# Editing a nanobody against a GIY-YIG domain protein

A phenylalanine projecting from a helix marked the site on the target, a GIY-YIG domain-containing protein from Aetokthonos hydrillicola. The binder was a nanobody of 125 residues. Every structure and outcome here was computed, and none was measured in a laboratory.

Target sequence: MYNNLSFSYVPFQTPSGNRYTYIAYLITPFTGFSHAAGNYMFAYKLPYGQWQVLYVGQTNDFAARFSNHHKLNSAIKKGATHILVRVNDNEIARKLEEFEMIAWLTPELNELLKYY

Starting nanobody: QVQLVESGGGSVQAGGSLRLSCAASGYTSSIYPMGWFRQAPGKEREGVAALSTRGGLTYYADSVKGRFTVSLDNAKNTVYLQMNSLKPEDTALYYCAALAYDDDDDDDDDNIMYWGQGTQVTVSA

This is the structural model for those sequences.
């Protein structure tokens, strides 16, 4: 369980019809996460309840991942204010969700390569 | 590194069938999800169908459930999309995609999305 008491719910509905609700936690020096597995995003809030997603990932351990994440500093430099998380212990499901979200949102910090 | 080559697109009348293929080649430490996305002019790219190369899970868009089937031939590193009962609304450029990771440790989230160049599917009324 997360030790950050400030959060908000962020719903996503993909073009294929899948629905995922993330929990957005403000990034502070004291923000900590549990060792739960799940999907996550680095993002900032836009007007009218919208979100700009800068990075999409998954992990089997939020706490371990966020303690030394090489994209987190880049996201903060690009304006990230929140880490969005959704707990999911099923590795295969996490990776399929990650796949769809990257393809849909095309986050600036995820690497995308086209066939040539 | 990873190359994805789609084939099998074409024109068909509504109610017809097509089978798309996506052959994956190249060197990578891990490819995990593979699947199909489509984009019609003026629309967002949408996921059509995907599967895990290791676990047997499949995902389908609501609009194609019951009509499309995604499958994998591990021996050929080829993903198929069988499209039955095609509708004019299925007209789009269809892309194969794959999500790869830099190493075998899934705590490393350095993911790379690979895309094919696309194959056109046109369904006439």
């Amino acid at each position: 369980m997360y030790n950050n008491l400030s959060f908000s719910y962020v719903p996503f509905q993909t073009p294929s019809g899948n629905r995922y609700t993330y929990i957005a936690y403000l990034i502070t020096p004291f923000t900590g996460f549990s060792h739960a597995a799940g999907n996550y995003m680095f993002a900032y809030k836009l007007p009218y309840g919208q979100w700009q997603v800068l990075y999409v990932g998954q992990t089997n351990d939020f706490a371990a991942r966020f303690s030394n994440h090489h994209k987190l500093n880049s996201a903060i430099k690009k304006g990230a204010t929140h880490i969005l998380v959704r707990v999911n212990d099923n590795e295969i499901a996490r990776k399929l969700e990650e796949f769809e979200m990257i393809a849909w949102l095309t986050p600036e910090l995820n690497e995308l390569l086209k066939y040539y | 590194q990873v190359q994805l080559v789609e084939s099998g697109g074409g024109s068909v009348q509504a109610g017809g069938s097509l089978r798309l293929s996506c052959a994956a080649s190249g060197y990578t430490s891990s490819i995990y999800p593979m699947g199909w996305f489509r984009q019609a002019p003026g629309k967002e790219r949408e996921g059509v169908a995907a599967l895990s190369t290791r676990g047997g899970l499949t995902y389908y868009a609501d609009s194609v459930k019951g009509r499309f089937t995604v499958s994998l031939d591990n021996a050929k590193n080829t993903v198929y999309l069988q499209m039955n009962s095609l509708k004019p609304e299925d007209t789009a450029l269809y892309y194969c995609a794959a999500l790869a990771y830099d190493d075998d440790d899934d705590d490393d989230d350095d993911n790379i999305m690979y895309w094919g160049q696309g194959t056109q599917v046109t369904v006439s009324a």

Numbering is sequential along each chain and follows no antibody scheme. That phenylalanine, target F99, was ringed by binder P33, F37, A50, A97, L99 and M113. The end of CDR3 paired with a target strand around L113, while the loop's run of aspartates reached toward target R65 and H70. Each step edited the incumbent, the best design so far.

1. The model suggested that three CDR3 edits, L to Y at position 99, N to T at 111 and I to Y at 112, left affinity far lower. Binder L99 had rested against target E98, F99 and I102, N111 had hydrogen-bonded to target E98 and N110, and I112 had touched target E111 and L113. Tyrosine at 99 may have crowded the helix, but no reliable pose emerged and no single edit could be blamed.

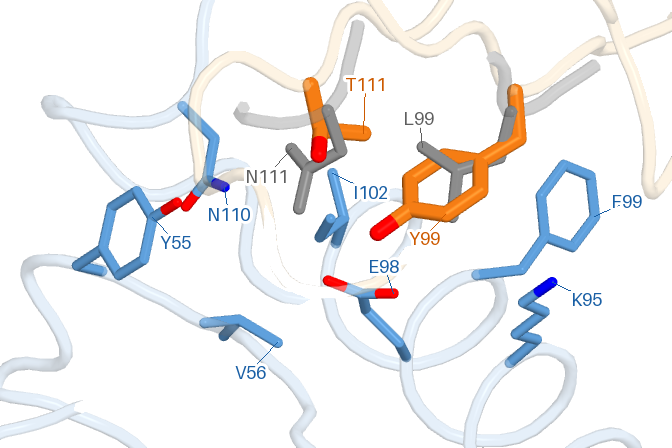
L to Y at 99 and N to T at 111, with old side chains gray, new ones orange and target residues, including E98, F99 and N110, blue. Throughout, dashed lines are the polar contacts of just the one model drawn; the description keeps to bonds found in a majority of the models.

2. In this binder, P to H at position 33 greatly reduced predicted binding. The CDR1 proline had nestled against target K95 and F99. The variant could not be placed with confidence, plausibly because an imidazole ring was too bulky or polar for that space.

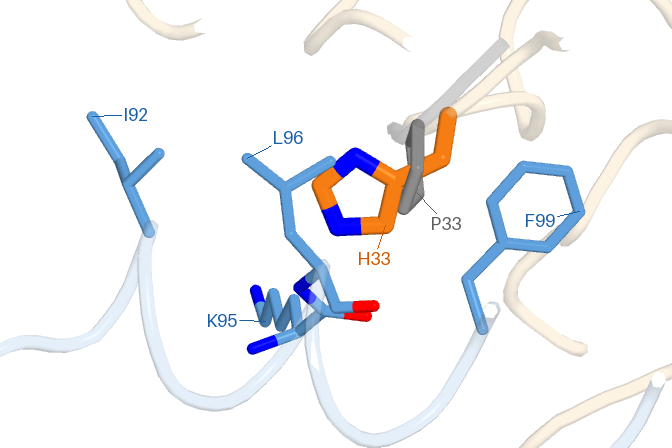
P to H at 33, with target K95, L96 and F99.

3. For S to A at position 52, N to K at 111 and I to V at 112, the computed call was no real difference. In CDR2, A52 settled against target I92. Binder K111 traded the asparagine's hydrogen bonds for one to target Y55 and a salt bridge with E98, while V112 no longer reached target L113. Gains and losses may have cancelled, and the incumbent stayed.

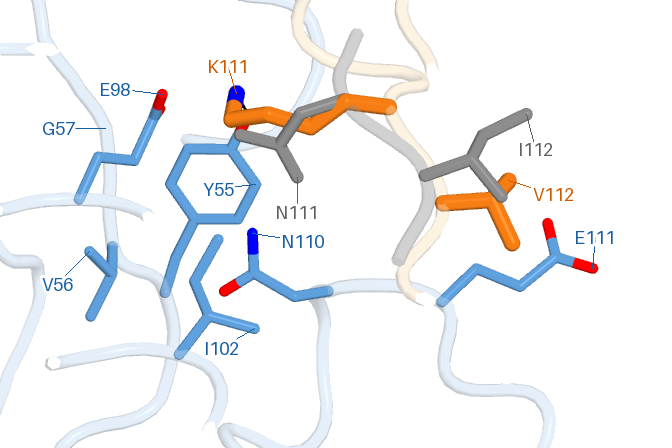
N to K at 111 and I to V at 112, with target Y55, E98 and E111.

4. Introducing Y to I at position 101 was expected to make binding much weaker. This CDR3 tyrosine had lain along target K95 and E98 and hydrogen-bonded to the latter. Isoleucine lacks both ring and hydroxyl, but without a trustworthy pose the cause remained open.

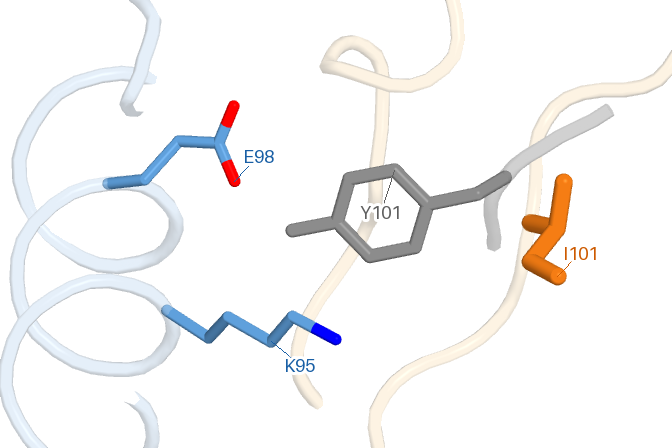
Y to I at 101, with target K95 and E98.

5. The binder was altered by Y to L at position 59, Y to T at 101 and D to Y at 109, and its modelled grip stayed about the same. In CDR2, L59 met target L96. Binder Y109 leaned on target R65 and H70, giving up the aspartate's salt bridge and hydrogen bonds. T101 only grazed target K95, so the bond to E98 seemed dispensable here, and its loss alone hardly explained step 4. None of these edits was kept.

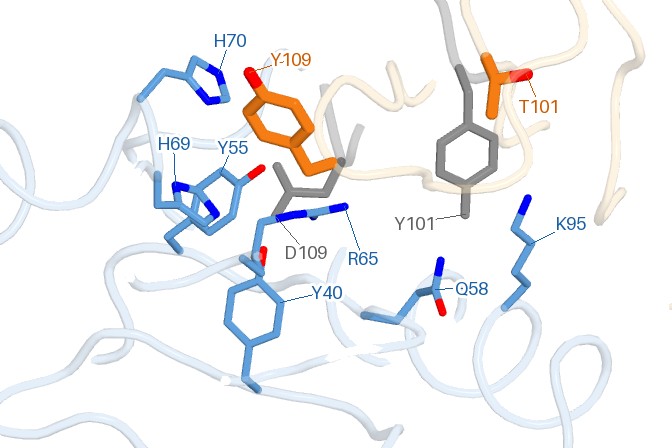
D to Y at 109 and Y to T at 101, with target R65, H70 and K95.

6. Y to P at position 101 was tried, and binding dropped steeply in the model. No dependable pose was found to show what replaced the contacts with target K95 and E98. Proline restricts the backbone and may have distorted CDR3 in a way threonine had not.

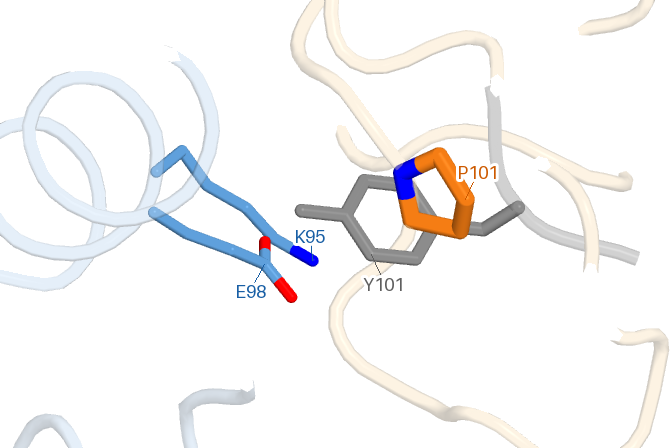
Y to P at 101, with target K95 and E98.

7. The model indicated that L to K at position 57, A to P at 97 and Y to L at 114 left affinity far below the incumbent's. The original side chains had touched target I92 and L96, F99, and L113, respectively. The new pose was uncertain. A charge beside that hydrophobic patch or a proline in the strand entering CDR3 could each have been costly.

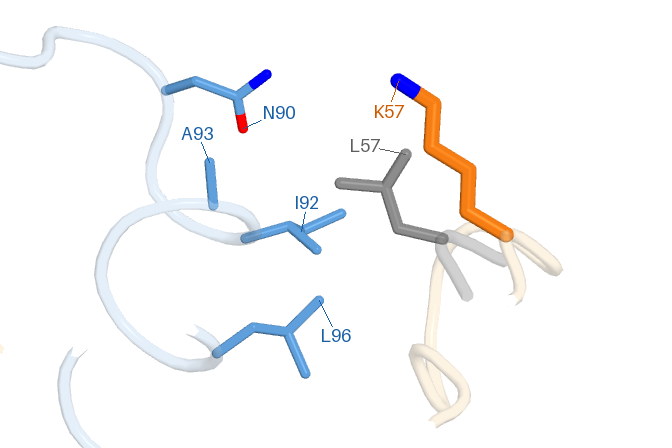
L to K at 57, with target I92, A93 and L96.

8. Together, L to A at position 51, L to W at 57 and L to A at 99 reduced predicted binding. The nanobody shifted, with W57 spreading over target L96, F99 and E100 and A51 making no consistent contact. A99 retained target F99 but lost E98 and I102, and binder F37 left F99. The added bulk in CDR2 apparently did not make up for thinner packing at the centre.

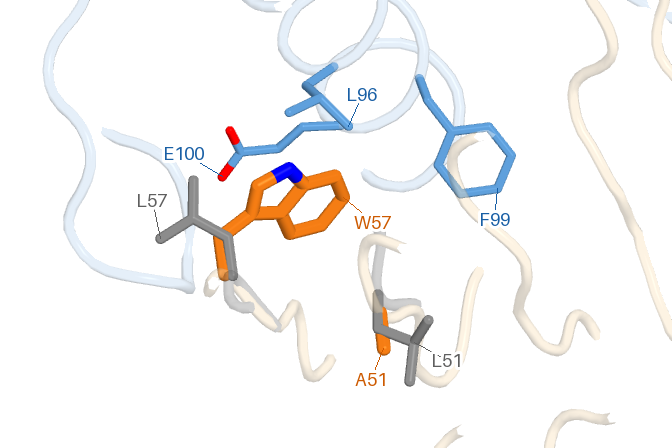
L to W at 57 and L to A at 51, the old binder superposed on the new pose, with target L96, F99 and E100.

9. For L to Y at position 57, the prediction was essentially no difference, and the leucine stayed. Tyrosine held target I92 but let go of L96, and binder D109 lost its hydrogen bond to target Y40. This CDR2 position probably lay near enough to the rim to accept a ring without profiting from it.

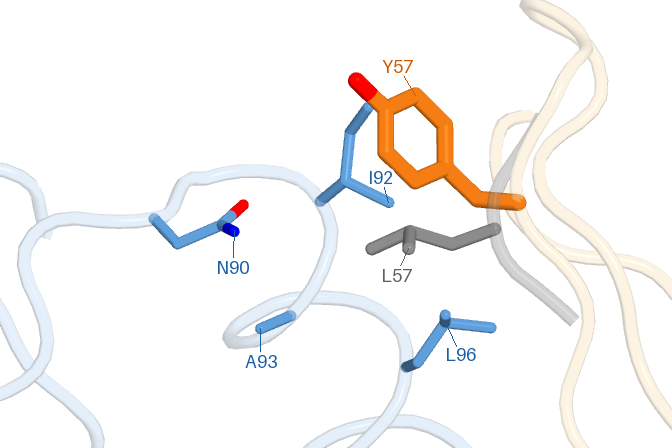
L to Y at 57, with target I92, A93 and L96.

10. Introducing P to A at position 33 was predicted to weaken binding. Alanine still touched target F99 but no longer K95. Binder Y101 also lost K95 and its hydrogen bond to target E98, although Y32 gained one there. A lone methyl group probably underfilled the space against the helix.

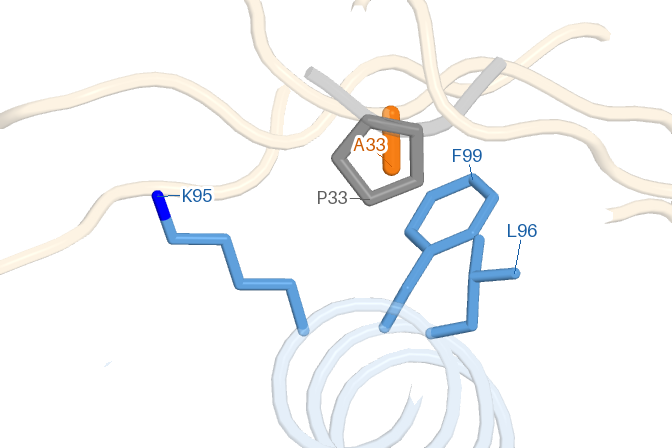
P to A at 33, with target K95, L96 and F99.

11. The binder was altered by P to V at position 33, and its modelled grip tightened. Valine kept target K95 and F99 and added L96. Binder Y32 and Y59 gained hydrogen bonds to target E98 and E100, respectively, while Y101 released K95 and E98. A compact, branched hydrophobe seemed to fill what alanine could not, without the bulk of histidine. This design became the incumbent.

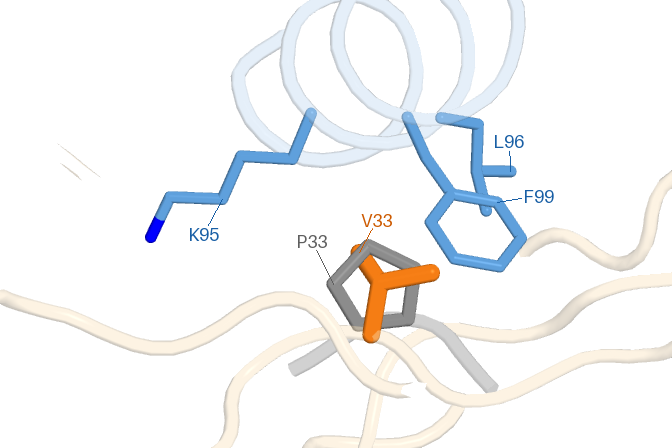
P to V at 33, with target K95, L96 and F99.

12. A to R at position 98, L to I at 99 and D to G at 110 were tried, and computed binding fell sharply. Binder A98 had merely brushed target F99, L99 had lain against target E98 and F99, and D110 had hydrogen-bonded to target H70. With no credible pose, a large charged residue at the base of CDR3 and the altered branching beside it both remained suspects.

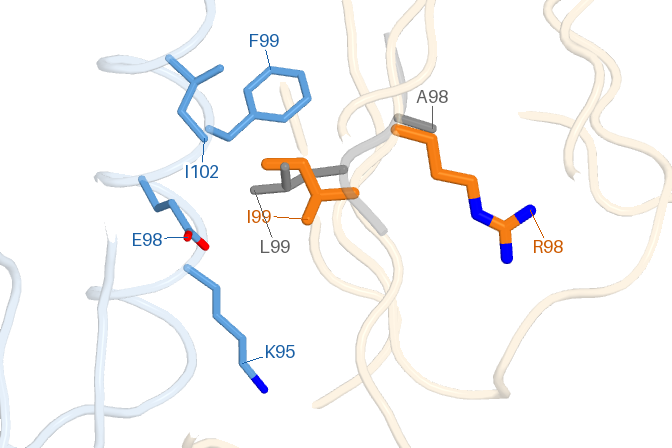
L to I at 99 and A to R at 98, with target E98, F99 and I102.

13. The model suggested that L to I at position 99, D to S at 109 and Y to G at 114 left affinity much lower. I99 kept target F99 but lost E98, and G114 gave up most of the tyrosine's contact with target L113. S109, like the incumbent's aspartate, scarcely met target R65. Poorer packing on the helix, or a flexible glycine within the paired strand, could have accounted for the loss.

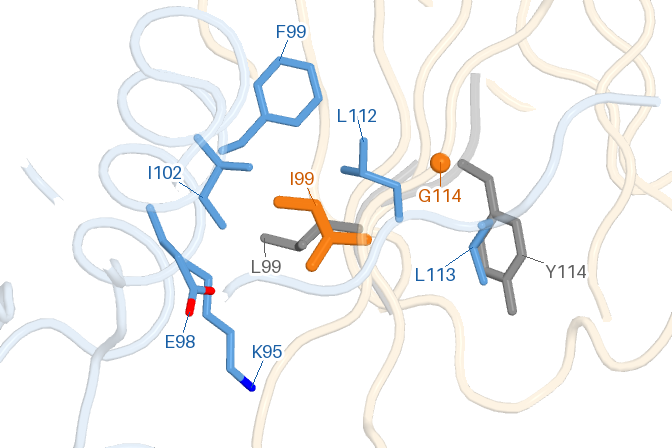
L to I at 99 and Y to G at 114, with target E98, F99 and L113.

14. In this binder, M to F at position 113 boosted predicted binding, and the edit was carried forward. Phenylalanine sat among the same target residues, F99, I102, A103 and L112, and preserved the backbone hydrogen bonds to E111 and L113. A rigid ring probably filled this hydrophobic pocket better than flexible methionine. Binder R45 gained hydrogen bonds to target W104 and T106, but these had also appeared in step 13 and were no guarantee of improvement.

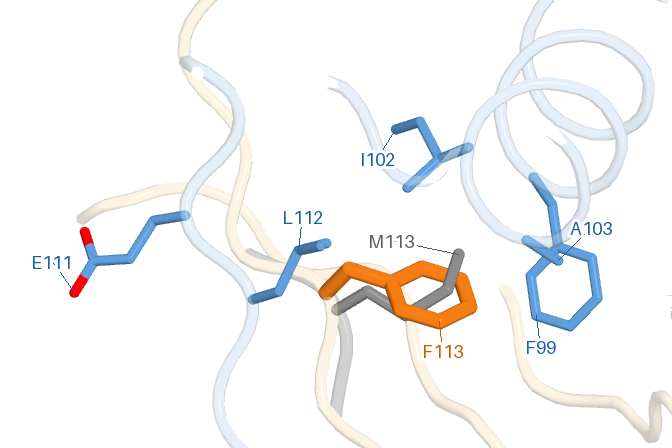
M to F at 113, with target F99, I102, A103 and L112.

15. For T to S at position 58, D to G at 110 and I to E at 112, the computed call was better, and all three joined the incumbent. The contacts did not readily explain it. S58 remained marginal to target L96, G110 surrendered a salt bridge to target R65 and a hydrogen bond to H70, and E112 brought a like charge near target E111 while still touching it and L113. Binder G47 did gain a backbone hydrogen bond to target S16, and glycine may have relaxed the acidic loop, but no edit was isolated.

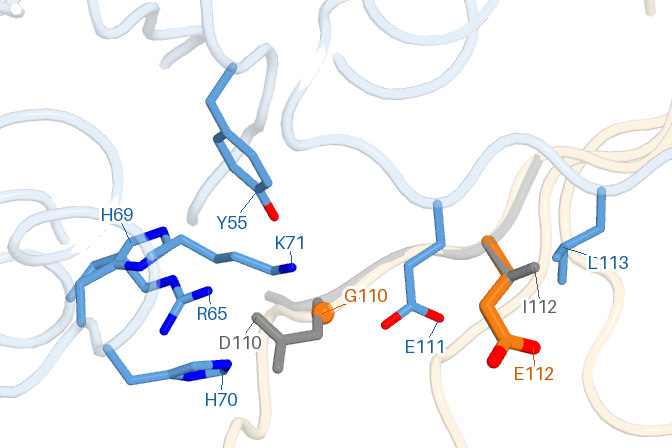
I to E at 112 and D to G at 110, with target R65, H70, E111 and L113.

16. Introducing L to K at position 99 was expected to make binding far weaker. Lysine touched target E98, F99 and I102 and even formed a salt bridge with E98, while binder R45 lost its bonds to target W104 and T106. Burying a charge in these largely hydrophobic surroundings probably cost more than the ion pair returned.

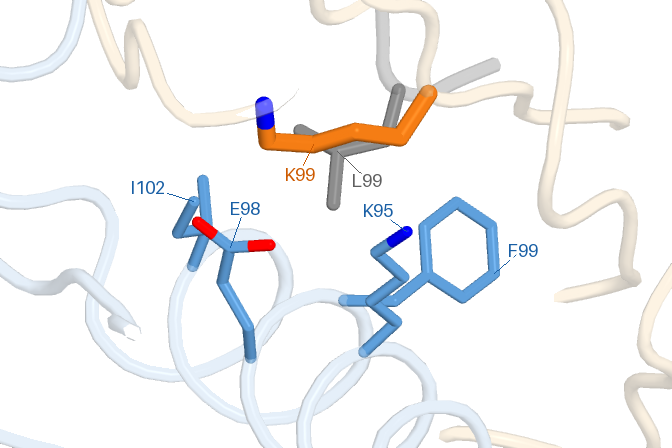
L to K at 99, with target E98, F99 and I102.

17. The binder was altered by Y to E at position 32, S to I at 52 and F to R at 113, and its modelled grip loosened greatly. E32 paired with target K95 but sat near E91 and lost the hydrogen bond to E98, while I52 added target L96. R113 lost target F99, A103 and the backbone bond to E111. Arginine at a hydrophobic pocket was the likeliest cause, though it was not tested alone.

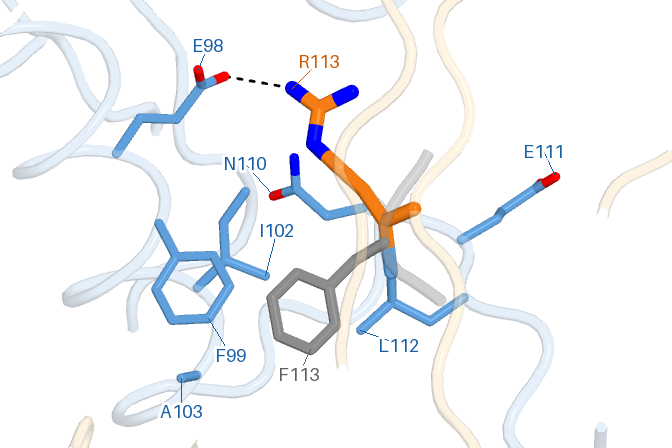
F to R at 113, with target F99, I102, A103 and L112.

The best design overall came from step 15 and was predicted to bind far better than the start. It carried P to V at 33, T to S at 58, D to G at 110, I to E at 112 and M to F at 113.

Final nanobody: QVQLVESGGGSVQAGGSLRLSCAASGYTSSIYVMGWFRQAPGKEREGVAALSTRGGLSYYADSVKGRFTVSLDNAKNTVYLQMNSLKPEDTALYYCAALAYDDDDDDDDGNEFYWGQGTQVTVSA

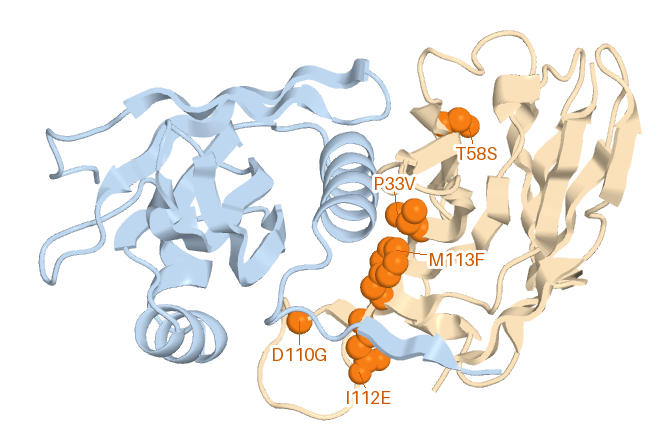
The final complex, with the target pale blue, the binder pale orange and side chains that differ from the start as orange spheres.

The predictions favored a close hydrophobic fit around target F99: valine at binder position 33, leucine at 99 and phenylalanine at 113, with the backbones of 113 and 115 paired to the target strand. Polar contacts bordered this core, from binder Y32 and N111 to target E98 and from binder Y59 to target E100. There was more latitude at binder 57 and, within combined edits, at 109 through 112. The predictions disfavored histidine or alanine at 33, isoleucine or proline at 101, and every design that replaced L99. They also argued against charged side chains in the core, even where a salt bridge was on offer.